Designing a minibinder against a DUF6894 protein

The starting design is a helical minibinder of 92 residues that lays its second helix across the strands and a neighboring helix of its target, a DUF6894 domain-containing protein from Hyphomicrobiales. All structures and binding outcomes described here come from computation, not measurement.

Target sequence: MRYFFHIRDGEDLILDQEGSDCASLAAAIEEAKADARELMAERLRSGRELDGQSFEIVDDAGLLAAVVRFKDALPL

Starting design: QAINLSKKERKLLVRAVIGLRKIYKDFRKGPSKSSARRLRFSFLQFVKEVAEEEGVPEEELEELKEELKELSDEELVELIEELAEEAEAEEQ

A model of the two together, with the target as the first chain:
């Protein structure tokens, strides 16, 4: 199934123009979590933090299927 | 070339790409839809940071960001490559 991984930062929304084919919504959520972890790690290495961002995962019908906050992707 | 940049805008973006260089190198090692998404987000973050440091008016920053967000992933990568070459040339 095709999912679009838009990034929300307050009023700013960065669209995923092509989307990605995923086996399931659960797989799409895991991909978004992995991306969020990579983004946060990169910013920490440069002495900065990300706060308030999320993935808005949208399906082919244009419906919001999930929201993954960046900070909720961190392992415990 | 998919975007027209003023001389001021181009200088701003060159500075942003200097900050992005490690992320861009990582992108080159494993290009994918996922790494392209991360590159685009990170590029826009650095553009915002440099614009704030330079005191660029918010309206001008928002217009530039909207133009950059309209680029395809391929067009954005081509722009970043051009800017990185400019950044390296200026360091000579």
């Amino acid at each position: 199934m095709r999912y679009f991984f838009h990034i929300r930062d307050g009023e700013d929304l960065i669209l995923d123009q092509e989307g990605s084919d995923c086996a399931s919504l659960a797989a799409a959520i895991e991909e978004a979590k992995a991306d969020a972890r990579e983004l946060m790690a990169e910013r920490l290495r440069s002495g900065r933090e990300l706060d308030g961002q999320s993935f808005e995962i949208v399906d082919d019908a244009g419906l919001l299927a999930a929201v993954v906050r960046f900070k909720d992707a961190l392992p415990l | 070339q998919a975007i027209n940049l003023s001389k001021k805008e181009r200088k701003l973006l060159v500075r942003a790409v200097i900050g992005l260089r490690k992320i861009y190198k990582d992108f080159r090692k494993g290009p994918s839809k996922s790494s392209a998404r991360r590159l685009r987000f990170s590029f826009l973050q650095f553009v915002k940071e440099v614009a704030e440091e330079e005191g660029v008016p918010e309206e001008e920053l928002e217009e530039l960001k909207e133009e950059l967000k309209e680029l395809s992933d391929e067009e954005l990568v081509e722009l970043i490559e051009e800017l990185a070459e400019e950044a390296e040339a200026e360091e000579q």

From helix 2, the binder's Phe41 reaches into a mostly hydrophobic pocket formed by target Ile7, Ile14, Leu39, Leu50, Gln53 and Phe70. A turn earlier, binder Arg37 sits among the target's acidic Asp16, Glu31 and Asp35, while farther along, binder Glu49 meets target Arg43 and Arg48. Helix 3 and the following loop run beside the target's stretch from Asp12 to Gln17.

Each candidate adds binder mutations to the best design so far, called the reference, and is compared with it. The starting design is the first reference.

The first candidate carries R37K, which is predicted to be harmful. Arg37 rests on target Phe5, forms salt bridges with Asp16, Glu31 and Asp35, and hydrogen bonds to Ser20. Lysine keeps the charge but loses Glu31 and Ser20. The likely reason is that its compact amino group cannot span as many partners as arginine's broad guanidinium group. The mutation is dropped.

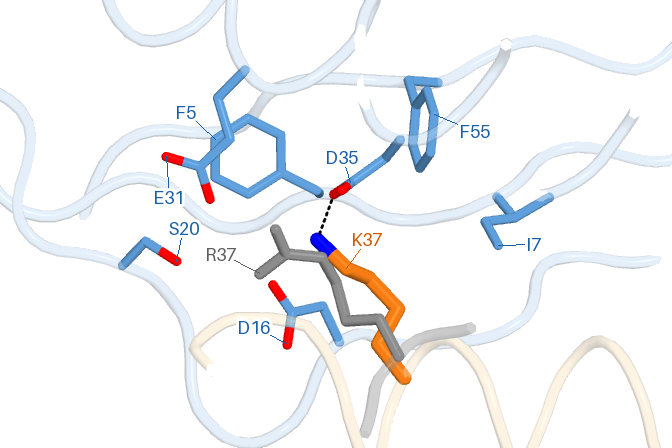
R37K, with the old side chain in gray, the new one in orange, and target residues including Phe5, Asp16, Ser20, Glu31 and Asp35 in blue. These views use one predicted model apiece and draw its polar contacts as dashes; the discussion ignores those that don't recur across predictions.

With K33H, S42F, E49D and K65H together, the modelled interface deteriorates. On helix 2, His33 gives up the salt bridge to target Glu18, and the shorter Asp49 holds target Arg48 but not Arg43. On helix 3, His65 lets go of target Asp12. The new Phe42 lies against target Leu39, Glu42 and Arg43, but its neighbor Phe41 loses part of its pocket. The added surface apparently does not repay these losses, and the reference stands.

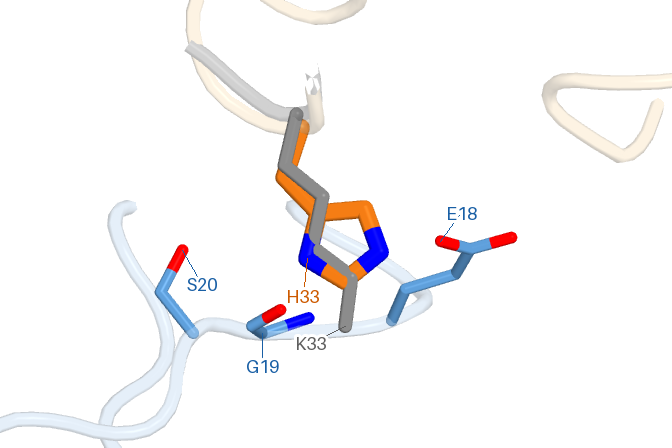
K33H beside target Glu18, Gly19 and Ser20.

The next candidate combines I23R, R38E, F41V and K65A, and predicted binding is greatly reduced. The binder can no longer be placed reliably, so only the old contacts offer clues. Ile23 touched target Glu42, Arg38 paired with target Asp35, Phe41 filled the pocket, and Lys65 paired with target Asp12. Valine would probably underfill the pocket, and glutamate at 38 would face an acidic surface, but no single cause can be assigned. None of the mutations is kept.

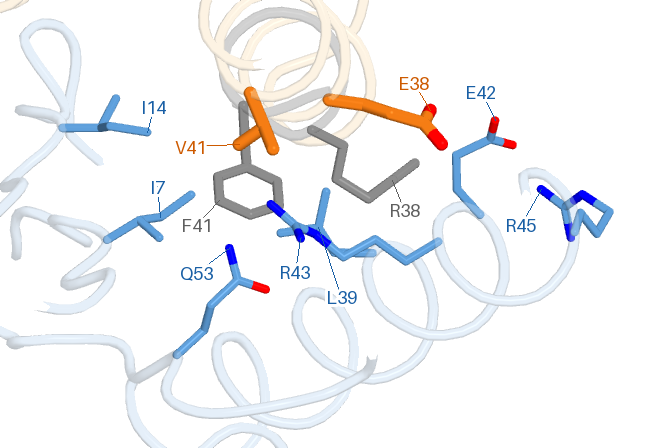
F41V and R38E, with target residues including Ile7, Ile14, Leu39 and Glu42.

The pair F46H and D73N is computed to be favorable. Both old residues only graze the target. Now His46, on helix 2, hydrogen bonds to target Arg43, and Asn73, on helix 4, to target Glu18, while binder Arg40 gains a hydrogen bond to target Gln17. A neutral amide plausibly suits the neighborhood of Glu18 better than another acid, though the two mutations are not tested apart. This candidate becomes the reference.

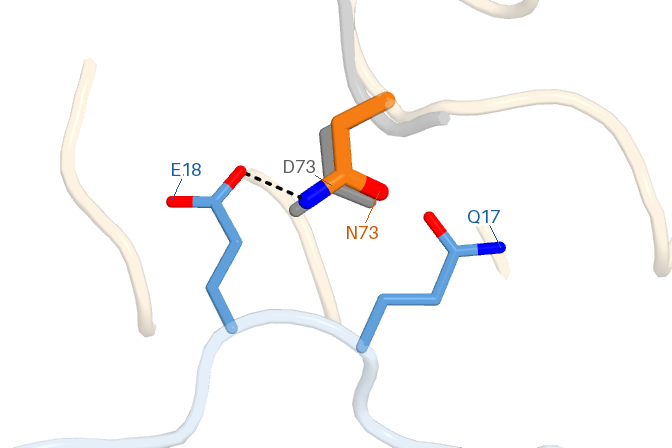
D73N near target Gln17 and Glu18.

K65R alone leaves predicted binding essentially unchanged. Arginine makes the same salt bridge to target Asp12 as lysine, although binder Lys69 loses its hydrogen bond to the backbone of target Leu13. Unlike position 37, this site seems to accept either positive group. Lys65 stays.

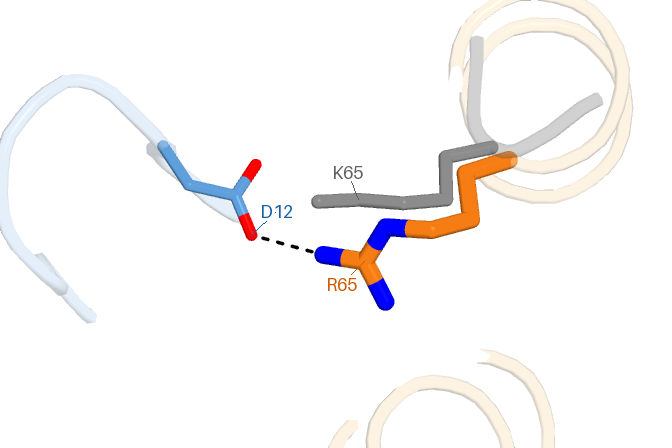
K65R and target Asp12.

Taken together, H46D, E49W, K65R and K69H are predicted to be harmless, though no help. Trp49 gives up the salt bridges to target Arg43 and Arg48 while still lying against Arg48, and Asp46 now pairs with Arg43. Arg65 keeps target Asp12, whereas His69 trades its bonds to target Asp12 and Leu13 for contact with Ile14. Gains may offset losses here, with the acid at 46 partly standing in for the one at 49. The reference is retained.

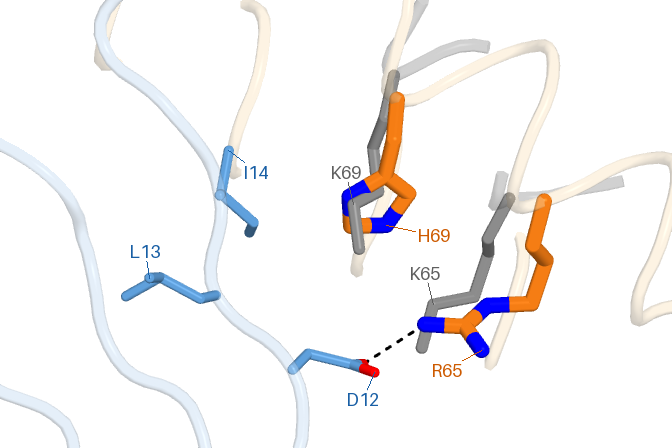
K69H and K65R alongside target Asp12, Leu13 and Ile14.

With R38M, R40V, E53R and K65L, the modelled interaction gets much weaker. Met38 still covers target Asp35, Glu38 and Leu39, but without a salt bridge. Val40 hardly reaches target Ile14 and loses the bond to Gln17. Arg53, on helix 2, forfeits glutamate's pairing with target Arg48, and Leu65 abandons target Asp12. Removing polar links across so much of the interface may explain the drop, and the candidate is set aside.

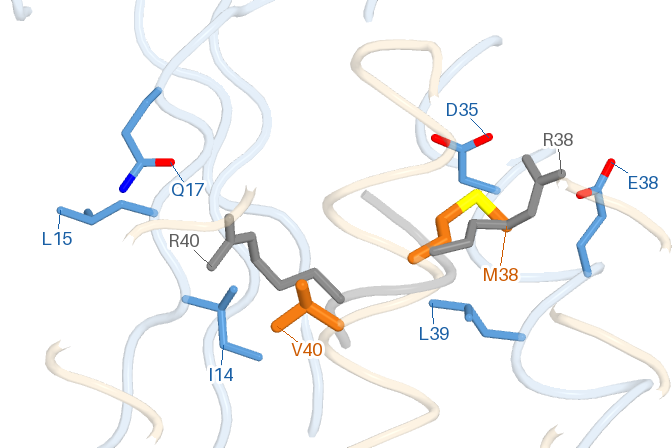
R38M and R40V, with target residues including Ile14, Gln17, Asp35 and Leu39.

Combining R37K with K48H is computed to be unfavorable. Binder position 48 goes from brushing target Asp9 to no lasting contact. Lys37 this time pairs with target Glu31 and Asp35 but misses Asp16 and Ser20. Its partners differ from those in the first candidate, yet again lysine covers only part of arginine's network. Neither mutation is carried forward.

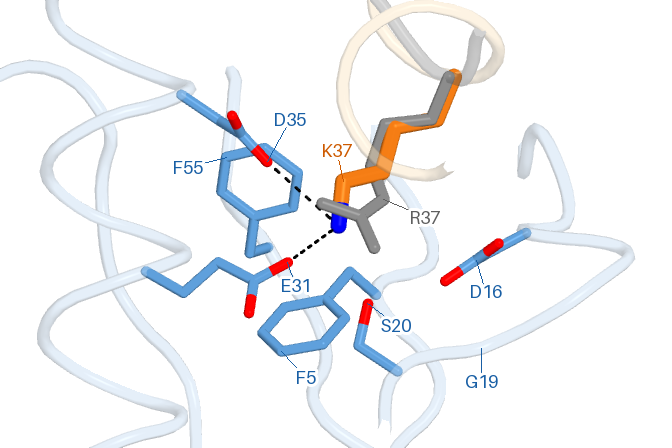
R37K amid target Phe5, Asp16, Ser20, Glu31 and Asp35.

The set G19H, S34R, E53Q and K69Q is predicted to be very harmful. His19, on helix 1, remains marginal to target Glu42. Arg34 replaces serine's hydrogen bond to target Asp35 with salt bridges to Glu31 and Asp35. However, binder Gln53 loses the salt bridge to target Arg48, Gln69 exchanges target Asp12 and Leu13 for hydrogen bonds at Leu15 and Gln17, and Phe41 slips away from target Leu50 and Gln53. New salt bridges do not guarantee a better interface, and the reference stands.

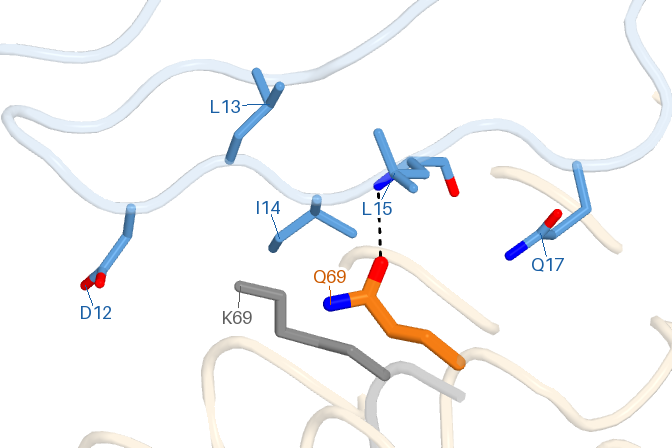
K69Q beside target Asp12, Leu13, Ile14, Leu15 and Gln17.

When F41L, L44M, L71A and N73D are introduced, the modelled interface deteriorates sharply. Leu41 keeps target Ile7 and Ile14 and finds Phe55, but loses Leu39, Leu50, Gln53 and Phe70. Met44 touches target Ile14 as leucine did. In the loop, Ala71 loses the backbone hydrogen bond to target Gln17, and Asp73 puts a negative charge beside target Glu18. An underfilled pocket and charge repulsion are both plausible contributors. The candidate is discarded.

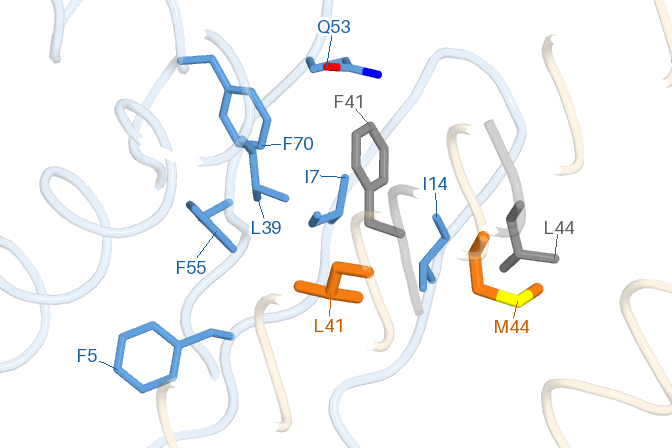
F41L and L44M, with target residues including Ile7, Ile14, Leu39, Phe55 and Phe70.

The single mutation I23M, on helix 1, is predicted to be helpful. Methionine lies against target Glu42 just as isoleucine did, and binder Arg37 adds close contact with target Asp16. The longer, unbranched side chain may settle more easily, but the contacts do not clearly explain the gain. Met23 joins His46 and Asn73 in the new reference.

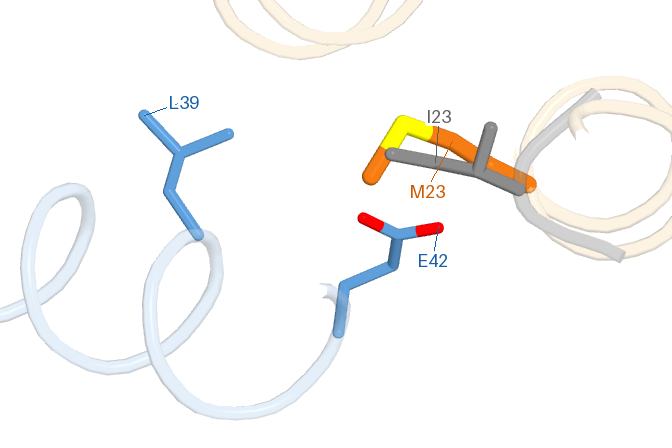
I23M near target Leu39 and Glu42.

With R37P, R38M, E49Q and L71M, predicted binding is reduced. Pro37 merely touches target Asp16, losing all of arginine's polar bonds, and proline also tends to disturb a helix. Met38 drops the salt bridge to target Asp35. Gln49 stays on target Arg43 and Arg48 without pairing charges, while Met71 preserves the backbone bond to target Gln17. Given the lysine result, losing Arg37 probably contributes. The mutations are not kept.

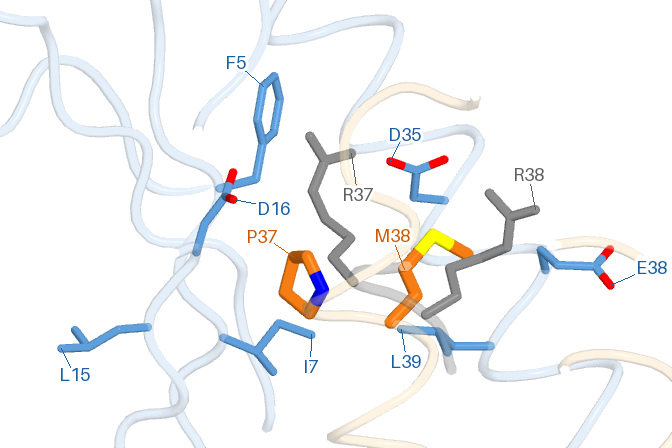
R37P and R38M, with target residues including Phe5, Asp16, Asp35 and Leu39.

Another candidate carries K33H, S34R, K69V and N73E, and the modelled interaction gets weaker. His33 replaces a salt bridge to target Glu18 with hydrogen bonds to Asp16 and Glu18, and Arg34 again pairs with target Glu31 and Asp35. Val69 loses target Asp12. Glu73 gives up asparagine's bonds to target Gln17 and Glu18 and brings like charges together. An acid at 73 is again a suspect, though not the only one, and the reference remains.

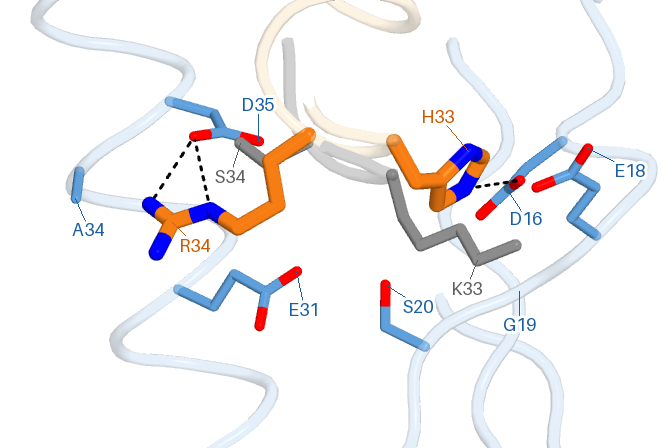
K33H and S34R, with target residues including Asp16, Glu18, Glu31 and Asp35.

With A2P, K33S, Q45V and E52Q, the modelled interface improves. Ser33 gives up the salt bridge but nestles against target Glu18, hydrogen bonding to Ser20 and the backbone of Gly19. Val45, on helix 2, rests on target Arg43, whereas glutamine only skimmed target Asp9 and Leu50. Binder positions 2 and 52 have no stable contact before or after, so Ser33 and Val45 are the likelier contributors, although neither is isolated. All four mutations enter the reference.

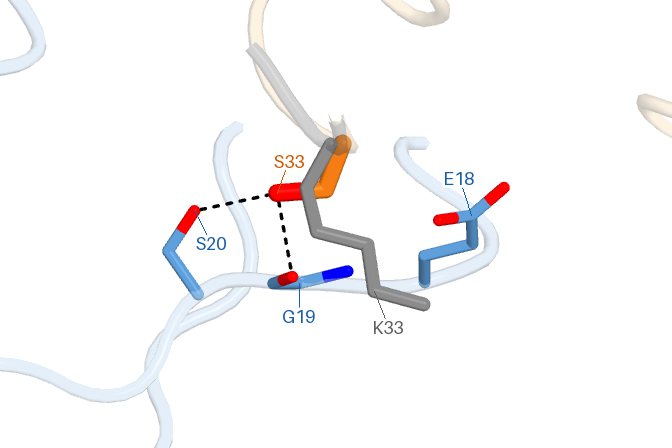
K33S beside target Glu18, Gly19 and Ser20.

R38M on its own is computed to be neutral. Methionine loses the salt bridge to target Asp35 but preserves the packing against Asp35, Glu38 and Leu39. This suggests that covering that surface matters more than a positive charge at 38, and that the earlier candidates containing R38M suffer mainly from their other mutations or from the combination. Arg38 stays.

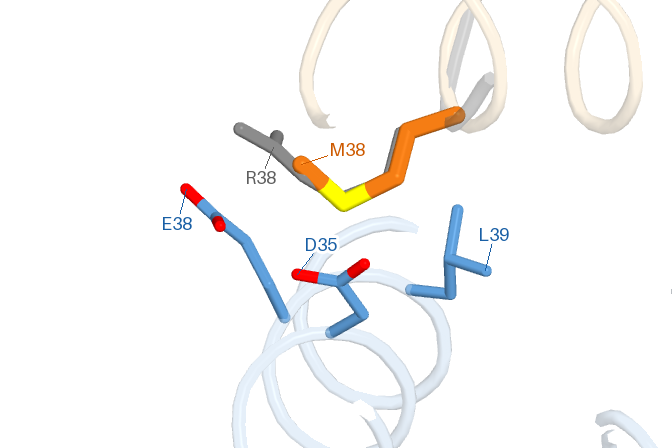
R38M with target Asp35, Glu38 and Leu39.

After K11R and E74K, predicted binding is about the same. These positions, on helices 1 and 4, make no persistent contact with the target in either form, which fits the lack of effect. The reference is unchanged.

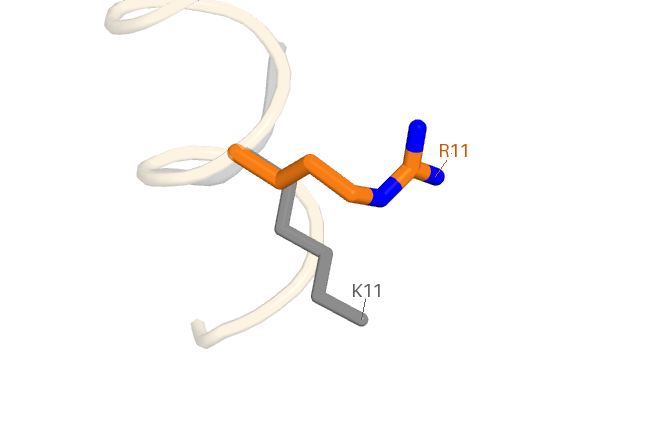
K11R, with no target residue near enough to be drawn.

The combination S33K, V45R, H46L and Q52E is predicted to be harmful. Lys33 keeps the bond to the backbone of target Gly19, but loses Glu18 and Ser20 and approaches the positive Arg2. Arg45 pairs with target Asp9 while sitting close to Arg43, another like charge. Leu46 touches target Arg48 instead of grazing Arg43, Glu52 stays out of contact, and binder Asn73 loses its hold on target Gln17. Repulsion and lost hydrogen bonds probably outweigh the new contacts, and the candidate is dropped.

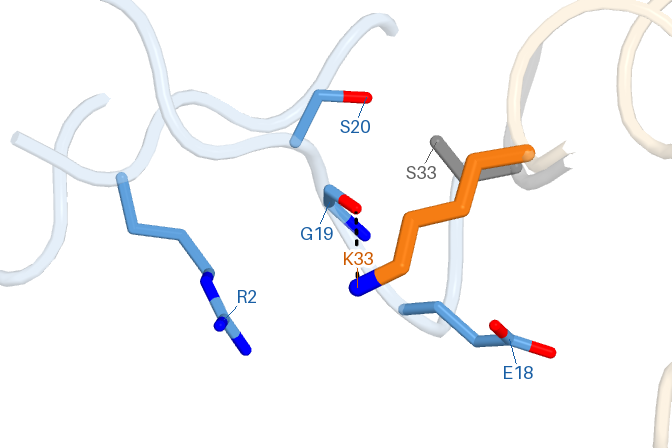
S33K with target Arg2, Glu18, Gly19 and Ser20.

The best design overall therefore carries A2P, I23M, K33S, Q45V, F46H, E52Q and D73N. Its predicted binding is greatly improved over the start, and its interface is modelled with confidence.

Final design: QPINLSKKERKLLVRAVIGLRKMYKDFRKGPSSSSARRLRFSFLVHVKEVAQEEGVPEEELEELKEELKELSNEELVELIEELAEEAEAEEQ

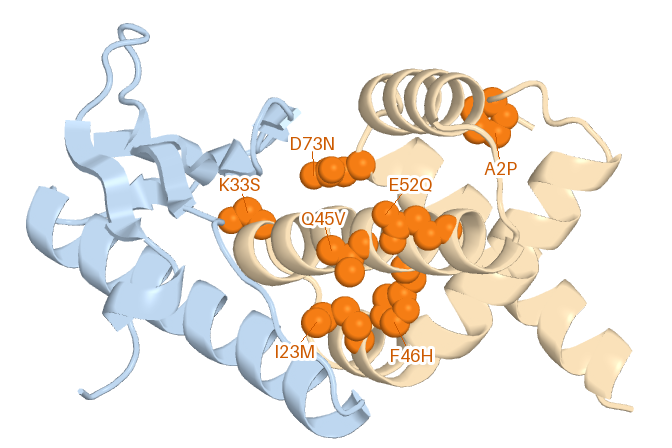
The whole final complex, with the target in pale blue, the binder in pale orange, and side chains that differ from the start as orange spheres.

Against this target, the predictions favor a helix with arginine at 37, spanning target Asp16, Ser20, Glu31 and Asp35, and phenylalanine at 41, filling the hydrophobic pocket. The case for Arg37 is direct, whereas that for Phe41 rests on its contacts and on combined mutations. Around these anchors, the favored design has Met23 against target Glu42, Arg40 and Leu44 over target Ile14, and a long side chain at 38, where methionine serves about as well as arginine.

Toward the edges, the predictions lean to serine at 33 and asparagine at 73 for hydrogen bonding along the target's Gln17 to Ser20, and to valine at 45 against target Arg43. His46 arrives in a favorable pair but ends up scarcely in contact. Lysine or arginine at 65 suits target Asp12, and acids such as binder Glu49 and Glu53 suit the patch at target Arg43 and Arg48, with some freedom in their placement. The clearest thing to avoid is replacing Arg37, even with lysine. On the evidence of combined mutations, the predictions also disfavor a smaller side chain at 41, arginine at 34, an acid at 73 beside target Glu18, and stripping away polar links across the interface.